Client: The target is the PPC domain-containing protein from Marinimicrobia bacterium, and the binder is a nanobody, numbered straight along its chain.
Target sequence: MNGQLSGIGAIKEIEVGAYDLAQKEYVTKKFDEIWELTSYQGNVLLKDGKPFIHAHITISNHSLDVKGGHLFEAQVGVVGEFILRKINTDGKREFDPAIGLACAAFN
Starting nanobody: EVQLQESGGGLVQAGGSLRLSCAASGSNIRNYNVGWYRQAPGKQREVVAVILLKVIILYVDSVKGRFTISRDNAKNTVYLQMNSLKPEDTAVYYCNVSKPGNPDYDEWGKGTLVTVSS

In silico complex, binder last:
């Protein structure tokens, strides 16, 4: 059930973040308006036996400002076009206490 | 907080069909990742079917073509249509919902038993 996920589109009600390693916390920002989804890159791995999507995105507005980061939440605003490629791997998400996140682990 | 209640389990002969329902209360789950999991006696719980990002549907290989996950957002309910049932499908089936942006927050139902006799 593991895979690679990519996509483009236009999304709204967006929350993205960047991880602060020293604080072990995300710095997040929300955007309510519609933005172009110019890049969605993610993977699907099991975390505690459940499929979990980890994705980073880039978005742009009418001024062609570009924002992006770790995706927490978004809604389709106009359209979303996604491709999932299944990958035959035994990788899964495991908590790494040095980083403070559930990281991809392969054996 | 979301509360989940499964129903529709029971005893069925091989080749038969069942439809499981997972009714959610407390909050609307339209934006949640949703899924069905199962645990056979002496086995670890395994994923059966999930809907991710509202649109990405994944099945474990052993149920492809036989099971269909769906949801009805107006009823705040997730379904698993199970056709062509086999004895190896015997398990307790659990519903799970999670927020895409908060993977550590999830809720499980209490489970419904499906027994498939040969």
């Amino acid at each position: 059930m593991n895979g690679q996920l990519s996509g483009i589109g236009a999304i709204k009600e967006i929350e993205v973040g960047a991880y602060d390693l020293a604080q072990k916390e995300y710095v997040t920002k929300k955007f309510d308006e519609i933005w172009e989804l110019t890049s969605y890159q993610g993977n699907v791995l099991l975390k505690d036996g459940k499929p979990f999507i980890h994705a980073h995105i880039t978005i742009s507005n009418h001024s062609l400002d570009v924002k992006g980061g770790h995706l927490f939440e978004a809604q389709v605003g106009v359209v979303g076009e996604f491709i999932l490629r299944k990958i035959n791997t035994d990788g899964k998400r495991e908590f790494d206490p040095a980083i403070g996140l559930a990281c991809a682990a392969f054996n | 907080e979301v509360q989940l209640q499964e129903s529709g389990g029971g005893l069925v002969q091989a080749g038969g069909s069942l439809r499981l329902s997972c009714a959610a209360s407390g909050s609307n789950i339209r934006n949640y990742n949703v899924g069905w999991y199962r645990q056979a006696p002496g086995k670890q719980r395994e994923v059966v079917a999930v809907i991710l990002l509202k649109v990405i549907i994944l099945y474990v290989d052993s149920v492809k073509g036989r099971f269909t996950i769906s949801r009805d957002n107006a009823k705040n309910t997730v379904y698993l249509q199970m056709n062509s049932l086999k004895p190896e499908d015997t398990a307790v089936y659990y519903c799970n919902v999670s927020k895409p942006g908060n993977p550590d927050y999830d809720e499980w139902g209490k489970g419904t038993l499906v027994t498939v006799s040969s």
No laboratory affinity measurement backs anything said here about binding; structures and outcomes alike are computed predictions. The starting design is the first incumbent. Take the mutant p.Leu58Met + p.Asp106Tyr. The nanobody's Leu58, in CDR2, packs against the target's Met1 and Leu84, and its Asp106, in CDR3, forms a salt bridge with the target's Lys50. Is this pair favourable or unfavourable for binding?

Consultant: Unfavourable, by prediction, so the incumbent stays. The mutant's modelled pose is too uncertain to read new contacts from. One likely contributor is the charge lost at 106, since tyrosine cannot pair with Lys50 as aspartate does. The two replacements come together, though, so their shares cannot be separated.

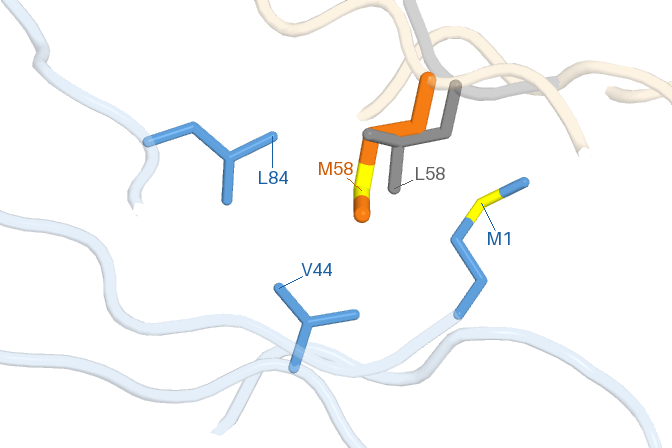
Close-up of p.Leu58Met, with the old side chain in gray, the new one in orange and the target's Met1, Val44 and Leu84 in blue. Here and below, any dashes link polar atoms that lie close in one sampled model; the text follows the consensus of the predictions, so the two can differ.

Client: Next, p.Asp104His + p.Asp106Arg. Both positions are in CDR3. In the incumbent, Asp104 forms a salt bridge with the target's Lys47, and Asp106 forms one with Lys50. Is binding to the target increased, decreased or unchanged?

Consultant: Decreased, according to the predictions, and the incumbent is kept. No new contacts can be described, because the model does not settle on a reliable placement. The probable problem is charge: the pair removes two negative side chains that face lysines, and the arginine adds a positive one. How much each replacement costs is not resolved.

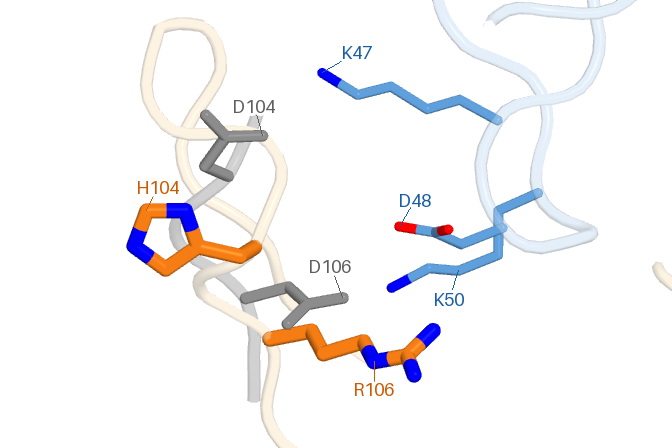
Close-up of p.Asp104His and p.Asp106Arg near the target's Lys47, Asp48 and Lys50.

Client: I'm worried p.Tyr59His + p.Pro103Lys might wreck binding. Tyr59, in CDR2, only grazes the target's Met1, while Pro103, in CDR3, packs against the target's Phe52. Should I be?

Consultant: No, the pair is predicted to leave binding about where it is. It brings no gain, so the incumbent is unchanged. His59 still only brushes Met1. Lys103 forms a salt bridge with the target's Glu15, a sensible match of opposite charges, and this may offset the packing on Phe52 that proline provides.

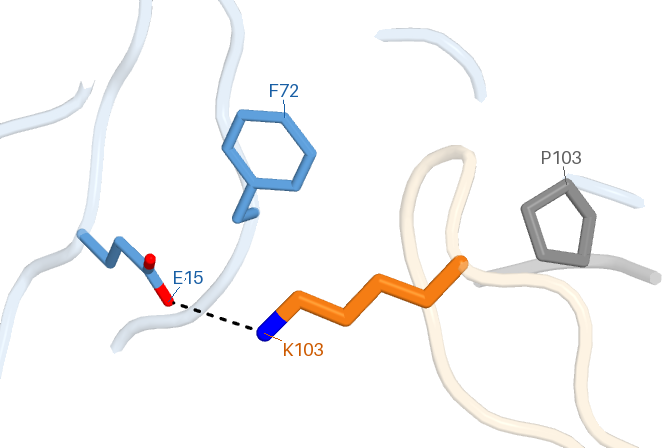
Close-up of p.Pro103Lys with the target's Glu15 and Phe72, the old binder laid onto the new pose.

Client: I need a binder at least as good as the incumbent. In CDR2, Leu52 packs against the target's Ile53, and Leu58 against Met1 and Leu84. Does p.Leu52Ile + p.Leu58Tyr clear that bar?

Consultant: No, it is predicted to fall short, and the incumbent remains. The mutant's contacts cannot be read with any confidence. Tyrosine is bulkier and more polar than leucine, which may suit the greasy surroundings of position 58 less well. This pair alone cannot show whether 58, 52 or both are responsible.

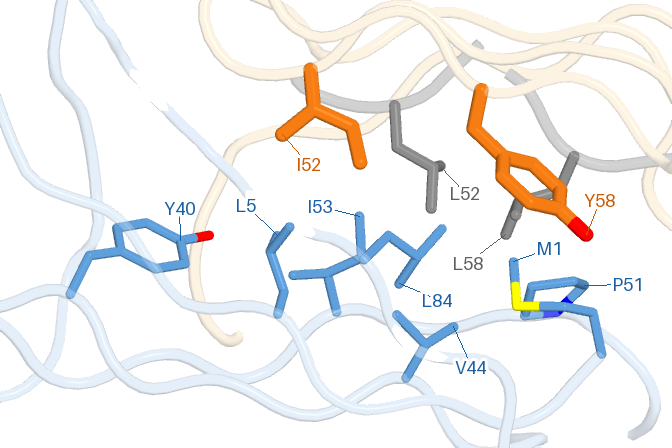
Close-up of p.Leu52Ile and p.Leu58Tyr among the target's Met1, Leu5, Tyr40, Val44, Pro51, Ile53 and Leu84.

Client: Then p.Val50Leu + p.Leu58Lys, also in CDR2. Val50 packs against the target's Pro51, and Leu58 makes the contacts with Met1 and Leu84 already described. Favourable or unfavourable?

Consultant: Unfavourable, as modelled, so nothing is carried forward. Again the new pose is not dependable enough to list contacts. A charged lysine is probably a poor stand-in for leucine beside Met1 and Leu84. The effect of the longer side chain at 50 stays unknown, because it is tested only in this pair.

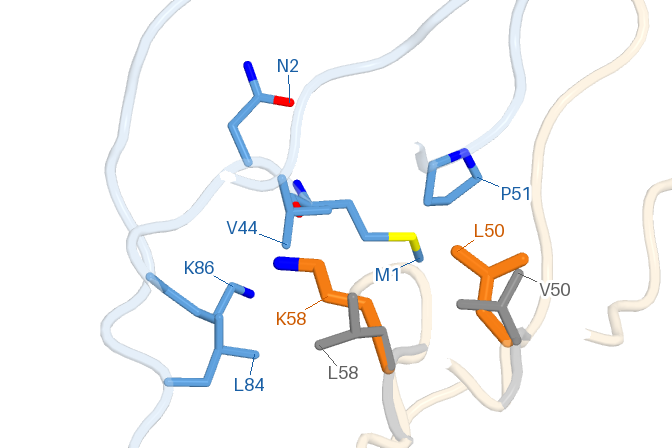
Close-up of p.Val50Leu and p.Leu58Lys with the target's Met1, Asn2, Val44, Pro51, Leu84 and Lys86, the mutant laid onto the earlier design's pose.

Client: What about p.Leu58Tyr by itself, again giving up leucine's packing on the target's Met1 and Leu84? Is binding increased, decreased or unchanged?

Consultant: Decreased, by prediction, and the incumbent stands. The new side chain's position is uncertain, but this mutant isolates the replacement: tyrosine at 58 carries a cost of its own. Its size and polar hydroxyl are the likely reasons. The earlier pair with Ile52 shares that cost, so it says little about Ile52 itself.

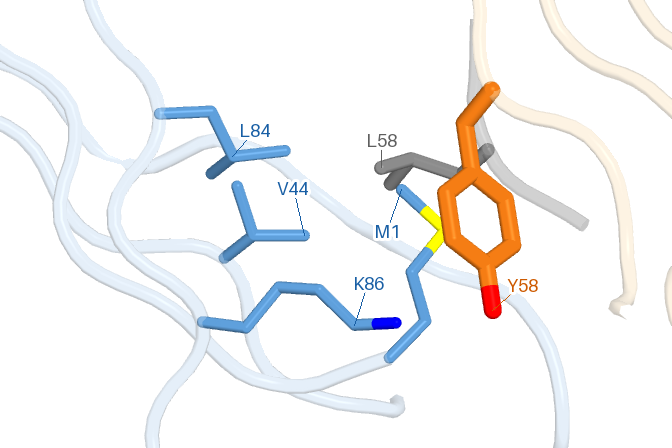
Close-up of p.Leu58Tyr with the target's Met1, Val44, Leu84 and Lys86.

Client: I'm worried p.Leu53Gln might wreck binding. Leu53 sits in CDR2 and packs against the target's Tyr40 and Ile53. Should I be?

Consultant: No, it is predicted to enhance binding by a large margin, and this mutant becomes the incumbent. Gln53 hydrogen-bonds to Tyr40, and its side chain does the same with the backbone of the target's Leu71. Its own backbone pairs with that of Ala74, and it packs on Ile53, Leu71 and Phe72. Next to it, the binder's Lys54 gives up a hydrogen bond to Gln75 but gains a salt bridge with Glu73. Leu52 gains packing on Pro51, while Leu58 loses Leu84 and Pro103 loses Phe52. The likely advantage is that glutamine can hydrogen-bond, as leucine's side chain cannot, and still pack.

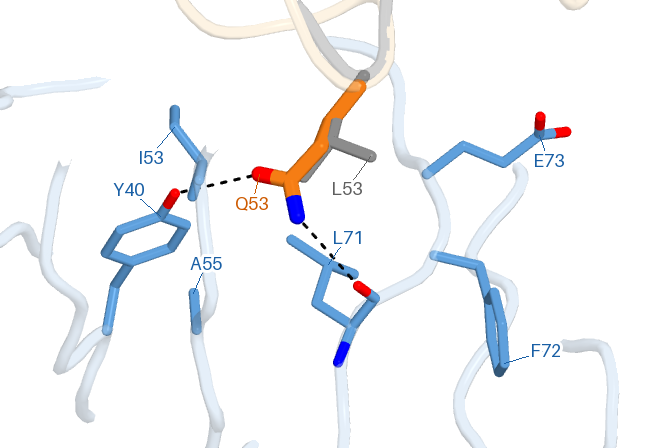
Close-up of p.Leu53Gln with the target's Tyr40, Ile53, Ala55, Leu71, Phe72 and Glu73, the old binder laid onto the new pose.

Client: With Gln53 in place, consider p.Val55Met + p.Ile56Thr. Both residues are in CDR2. Val55 packs on the target's Phe82, and Ile56 on Leu5, Tyr40, Ile53 and Phe82. Does this mutant at least match the incumbent?

Consultant: No, the prediction puts it below, and the incumbent holds. Met55 reaches more of the target, touching Ile11, Tyr40, Ala74, Gln75, Val76 and Phe82, but Thr56 keeps only Ile53. Elsewhere, Gln53 loses its hydrogen bond to Tyr40 and Pro100 its packing on Phe52. Threonine is smaller and more polar than isoleucine, so lost greasy packing may explain the result, though the pair does not prove it.

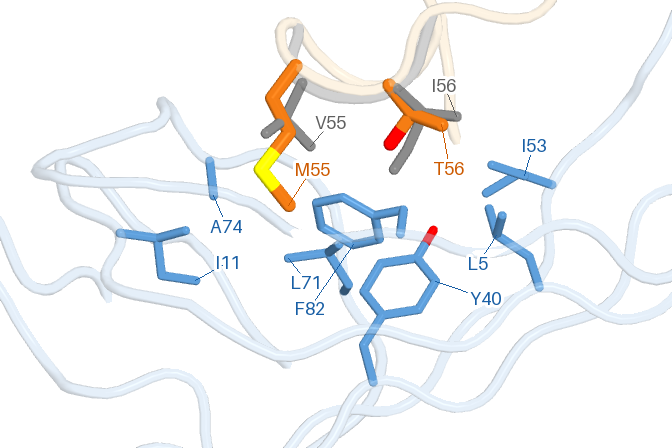
Close-up of p.Val55Met and p.Ile56Thr with the target's Leu5, Ile11, Tyr40, Ile53, Leu71, Ala74 and Phe82.

Client: Turn to CDR3 and p.Gly101Tyr. In the incumbent, Gly101 makes only slight contact with the target's Lys47. Favourable or unfavourable?

Consultant: Strongly unfavourable, by prediction, so the incumbent keeps its glycine. Tyr101 does pack on the target's Phe72, and Pro103 picks up Lys47 and Phe52. In return, Pro100 leaves Phe52, Asn102 leaves Phe95 and Asp104 stops packing on Lys47. A bulky side chain where there was none probably disturbs its neighbours more than its own contact repays.

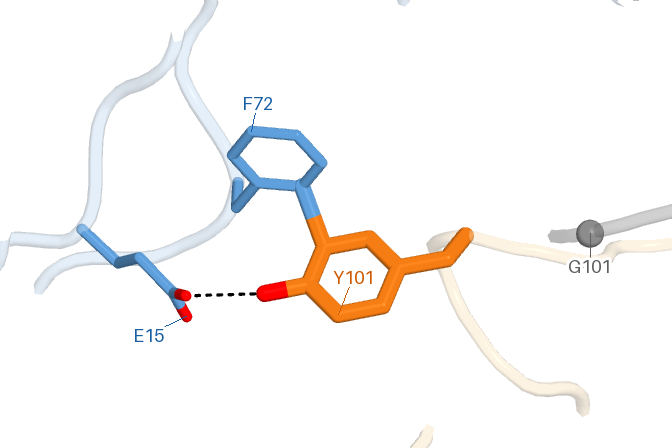
Close-up of p.Gly101Tyr with the target's Glu15 and Phe72, the old binder laid onto the new pose.

Client: Now p.Val55Thr + p.Asp106Met. Val55 packs on the target's Phe82, while Asp106 packs on Lys50 and forms a salt bridge with it. Is binding increased, decreased or unchanged?

Consultant: Decreased, and by a wide margin in the predictions, so the incumbent survives. The modelled pose is too doubtful to say what Thr55 and Met106 touch. Methionine has no charge to offer Lys50, which is a likely part of the loss, but the share due to threonine cannot be told apart.

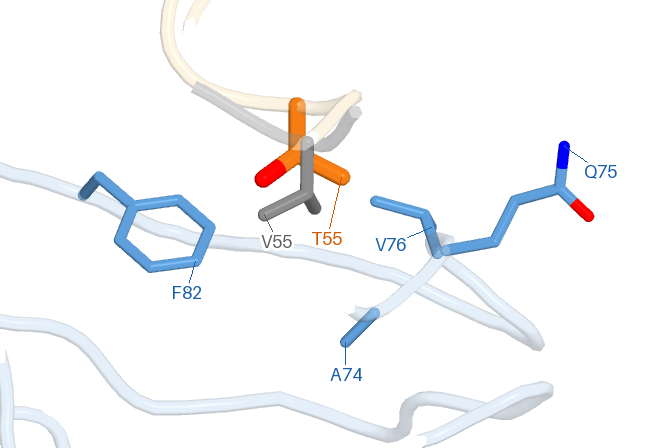
Close-up of p.Val55Thr with the target's Ala74, Gln75, Val76 and Phe82.

Client: I'm worried about p.Arg30Lys too. Arg30 is in CDR1 and has no lasting contact with the target. Could the replacement wreck binding?

Consultant: It seems to leave binding alone, as far as the predictions go, and the incumbent is not replaced. Lys30 makes no stable contact either. The swap also keeps the positive charge, so a neutral result is unsurprising.

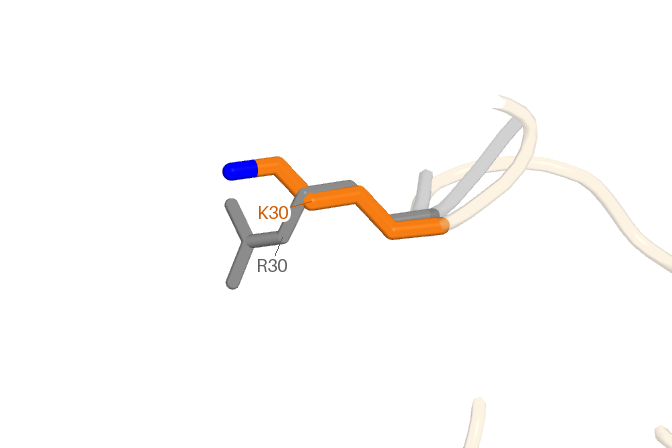
Close-up of p.Arg30Lys, with no target residue close enough to be drawn.

Client: Consider p.Val55Ile + p.Asn102His. Val55, in CDR2, packs on the target's Phe82, and Asn102, in CDR3, packs on Phe95. Is this mutant at least as good as the incumbent?

Consultant: Yes, and it is predicted to surpass it clearly, so it becomes the new incumbent. Ile55 packs on Ala74, Gln75, Val76 and Phe82, while His102 stays on Phe95. The backbone of Gly101 also gains a hydrogen bond to Lys47. Isoleucine's larger greasy side chain is a plausible source of the gain, and so is histidine's aromatic ring beside Phe95. The pair does not say which matters more.

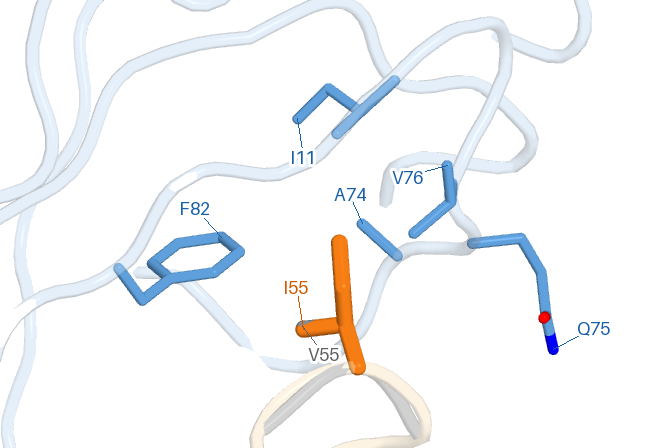
Close-up of p.Val55Ile with the target's Ile11, Ala74, Gln75, Val76 and Phe82.

Client: The surroundings have changed, so ask again about p.Gly101Tyr. Gly101 now makes a backbone hydrogen bond to the target's Lys47. Is the replacement favourable or unfavourable here?

Consultant: Unfavourable, the predictions say, and the incumbent stays. Tyr101 hydrogen-bonds to the target's His70 and packs on His70 and Phe72. The bond to Lys47 disappears, Pro100 loses Phe52 and His102 loses Phe95. As before, the added bulk seems to cost more nearby than it earns.

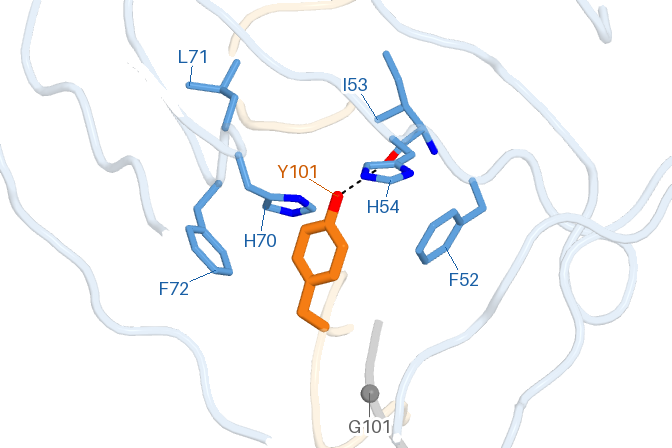
Close-up of p.Gly101Tyr with the target's Phe52, Ile53, His54, His70, Leu71 and Phe72.

Client: And p.Lys99Arg? Lys99 is in CDR3 but keeps no steady contact with the target. Is binding increased, decreased or unchanged?

Consultant: Unchanged, on the computed ranking, and the incumbent is retained. Arg99 makes no steady contact either. The one difference noted is that the binder's Lys64 now lies close to the target's Lys86, a pairing of like charges. The replacement itself preserves charge away from the target, which fits a neutral result.

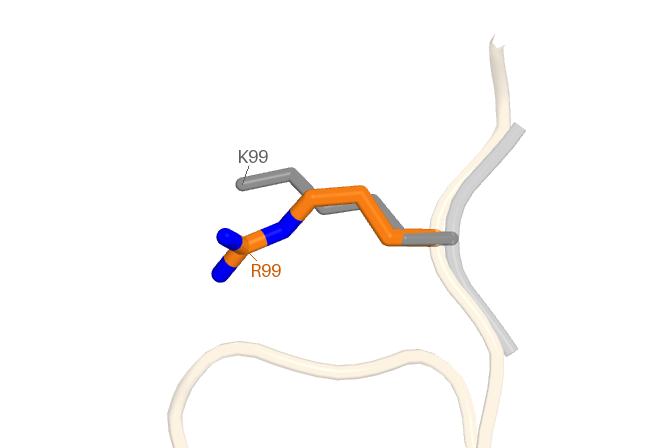
Close-up of p.Lys99Arg, with no target residue near enough to be drawn.

Client: I'm worried p.Lys54Gly + p.Gly101Tyr might wreck binding. Lys54, in CDR2, packs on the target's Glu73 and Gln75 and forms a salt bridge with Glu73. Gly101 has its backbone hydrogen bond to Lys47. Should I be?

Consultant: Yes, binding is predicted to worsen, and the incumbent is kept. Gly54 merely skims Ala74 and Gln75, and Tyr101 packs on Phe72. Asn31 gains Glu73, but Gln53 loses Phe72, His102 loses Phe95 and Asp104 stops packing on Lys47. Lys64 also comes near the like-charged Lys86. Tyr101 already costs binding on its own in this incumbent, so any extra harm from losing the charge at 54 remains an open question.

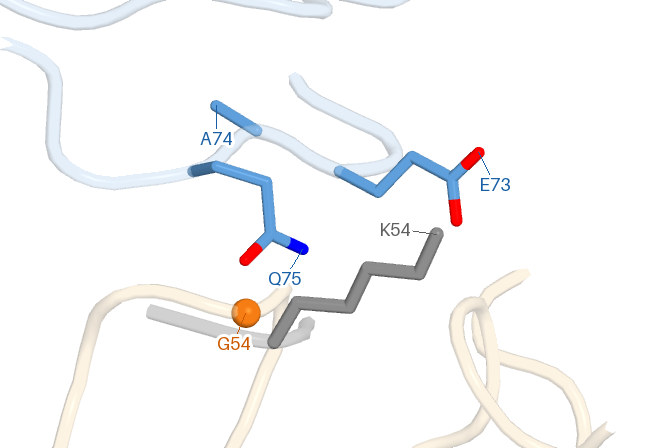
Close-up of p.Lys54Gly with the target's Glu73, Ala74 and Gln75.

Client: Suppose p.Lys54Gly comes with p.Pro100Tyr instead. Lys54 has the same contacts with Glu73 and Gln75, and Pro100, in CDR3, packs on the target's Phe52. Does that clear the incumbent's bar?

Consultant: No, it is expected to fall short, so the incumbent stands. Tyr100 still packs on Phe52, but Gly54 again has only faint contact with Ala74 and Gln75. Ile55 gains Tyr40 and Asn96 gains Lys50. Against that, Gln53 loses Phe72, Gly101 its bond to Lys47 and His102 its packing on Phe95, while Lys64 again nears Lys86. The missing salt bridge to Glu73 is a reasonable suspect, though Tyr100 may contribute.

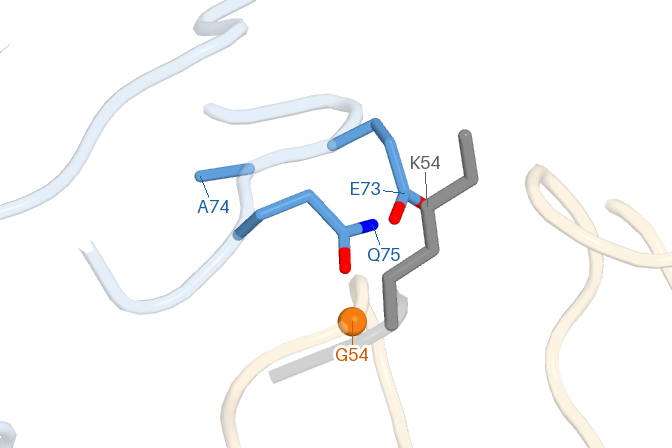
Close-up of p.Lys54Gly, made alongside p.Pro100Tyr, with the target's Glu73, Ala74 and Gln75.

Client: Next, p.Gln53Asn. Gln53 packs on the target's Ile53 and Phe72, its side chain hydrogen-bonds to the backbone of Leu71, and its backbone pairs with that of Ala74. Favourable or unfavourable?

Consultant: Unfavourable by a large margin, according to the predictions, and Gln53 stays. Asn53 has only marginal contact with Tyr40, Ile53 and Leu71. Lys54 also loses its packing and salt bridge with Glu73, and Ile55 loses Ala74. New packing by Asn31 on Glu73, His102 on Phe72 and Pro103 on Lys47 does not appear to compensate. Asparagine has the same amide group on a shorter side chain, so reach is the likely shortfall.

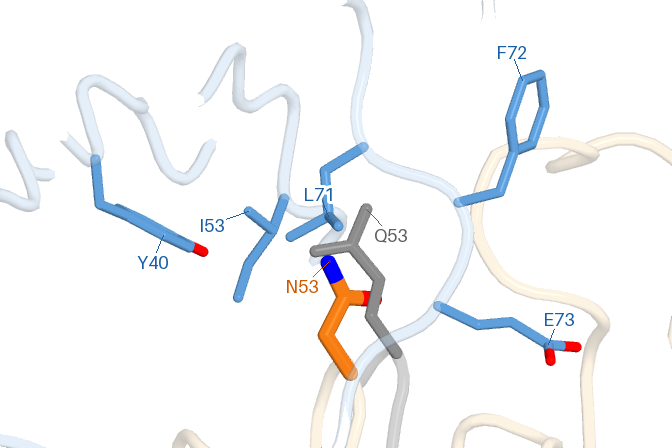
Close-up of p.Gln53Asn with the target's Tyr40, Ile53, Leu71, Phe72 and Glu73.

Client: The incumbent has also changed since p.Arg30Lys was considered. Arg30 still has no steady contact with the target. Is binding now increased, decreased or unchanged?

Consultant: Unchanged, by prediction, and the incumbent remains as it is. Lys30 finds no steady partner on the target, and the positive charge is again preserved.

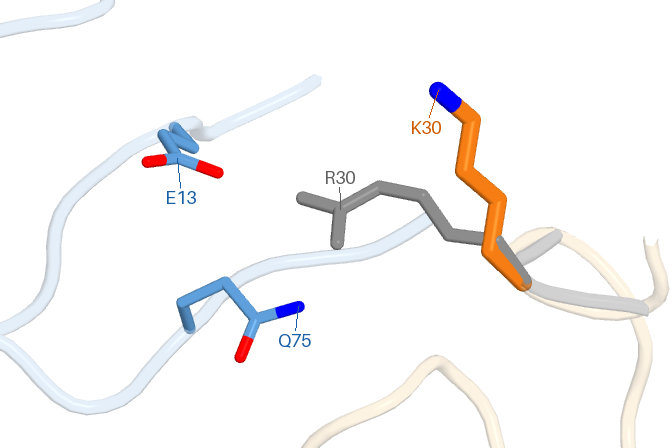
Close-up of p.Arg30Lys with the target's Glu13 and Gln75.

Client: I'm worried about p.Arg30Lys + p.Gly101Tyr. Arg30 has no steady contact to lose, but Gly101 has its backbone hydrogen bond to the target's Lys47. Might the pair wreck binding?

Consultant: Yes, binding is predicted to worsen, and the incumbent is not displaced. Lys30 still makes no steady contact. Tyr101 packs on Phe72, but the bond to Lys47 goes, His102 loses Phe95 and Asp104 loses its packing on Lys47. Lys64 sits near Lys86 once more. Since Lys30 alone looks neutral in this incumbent and Tyr101 alone is harmful, the tyrosine is the likely cause.

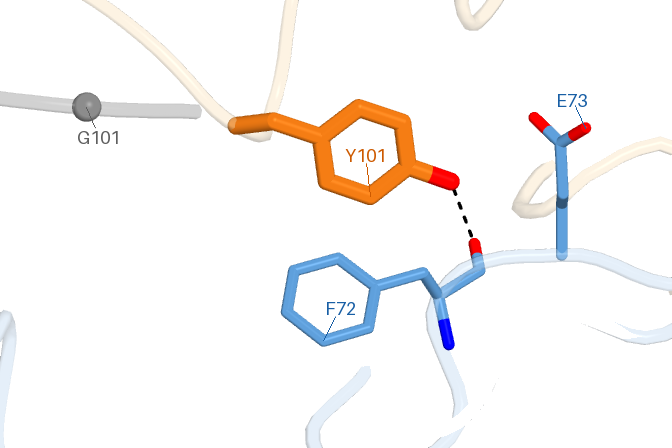
Close-up of p.Gly101Tyr, made alongside p.Arg30Lys, with the target's Phe72 and Glu73, the old binder laid onto the new pose.

Client: Which design stands as the overall best?

Consultant: The one carrying p.Leu53Gln + p.Val55Ile + p.Asn102His, which is predicted to bind far better than the starting nanobody.
Final nanobody: EVQLQESGGGLVQAGGSLRLSCAASGSNIRNYNVGWYRQAPGKQREVVAVILQKIIILYVDSVKGRFTISRDNAKNTVYLQMNSLKPEDTAVYYCNVSKPGHPDYDEWGKGTLVTVSS

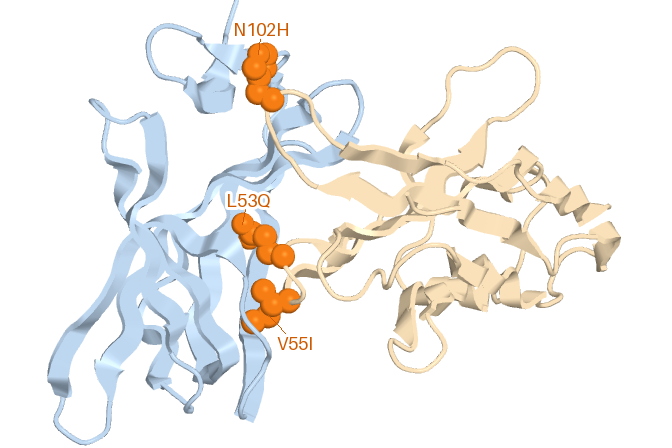
The whole final complex, with the target in pale blue, the binder in pale orange and the side chains that differ from the start as orange spheres.

Client: So what does this target want from a binder?

Consultant: The predictions favor a CDR2 that is greasy but has one well-placed polar residue. Position 53 has the clearest evidence: glutamine is preferred, while leucine lacks its hydrogen bonds and asparagine seems too short. Leucine suits 58, where tyrosine alone is costly and methionine and lysine appear only in losing pairs. Isoleucine looks good at 55, though its gain comes together with His102. Isoleucine also seems worth keeping at 56, where threonine is tried only in a losing pair.

Charge should complement the target. Lys54 faces Glu73, and glycine there appears in two losing pairs. Asp104 and Asp106 face Lys47 and Lys50, and every mutant that removes either acid is predicted to be worse, though always with a second replacement. Asp61 forms a salt bridge with Lys86 and is worth keeping on the same logic, but it is untested.

In CDR3, keep glycine at 101: tyrosine loses every time, including twice on its own. An aromatic histidine at 102 is a reasonable partner for Phe95, again without separate proof. Positions 30 and 99 tolerate a swap between lysine and arginine, and the pair at 59 and 103 looks neutral, so the predictions give little reason to spend effort there.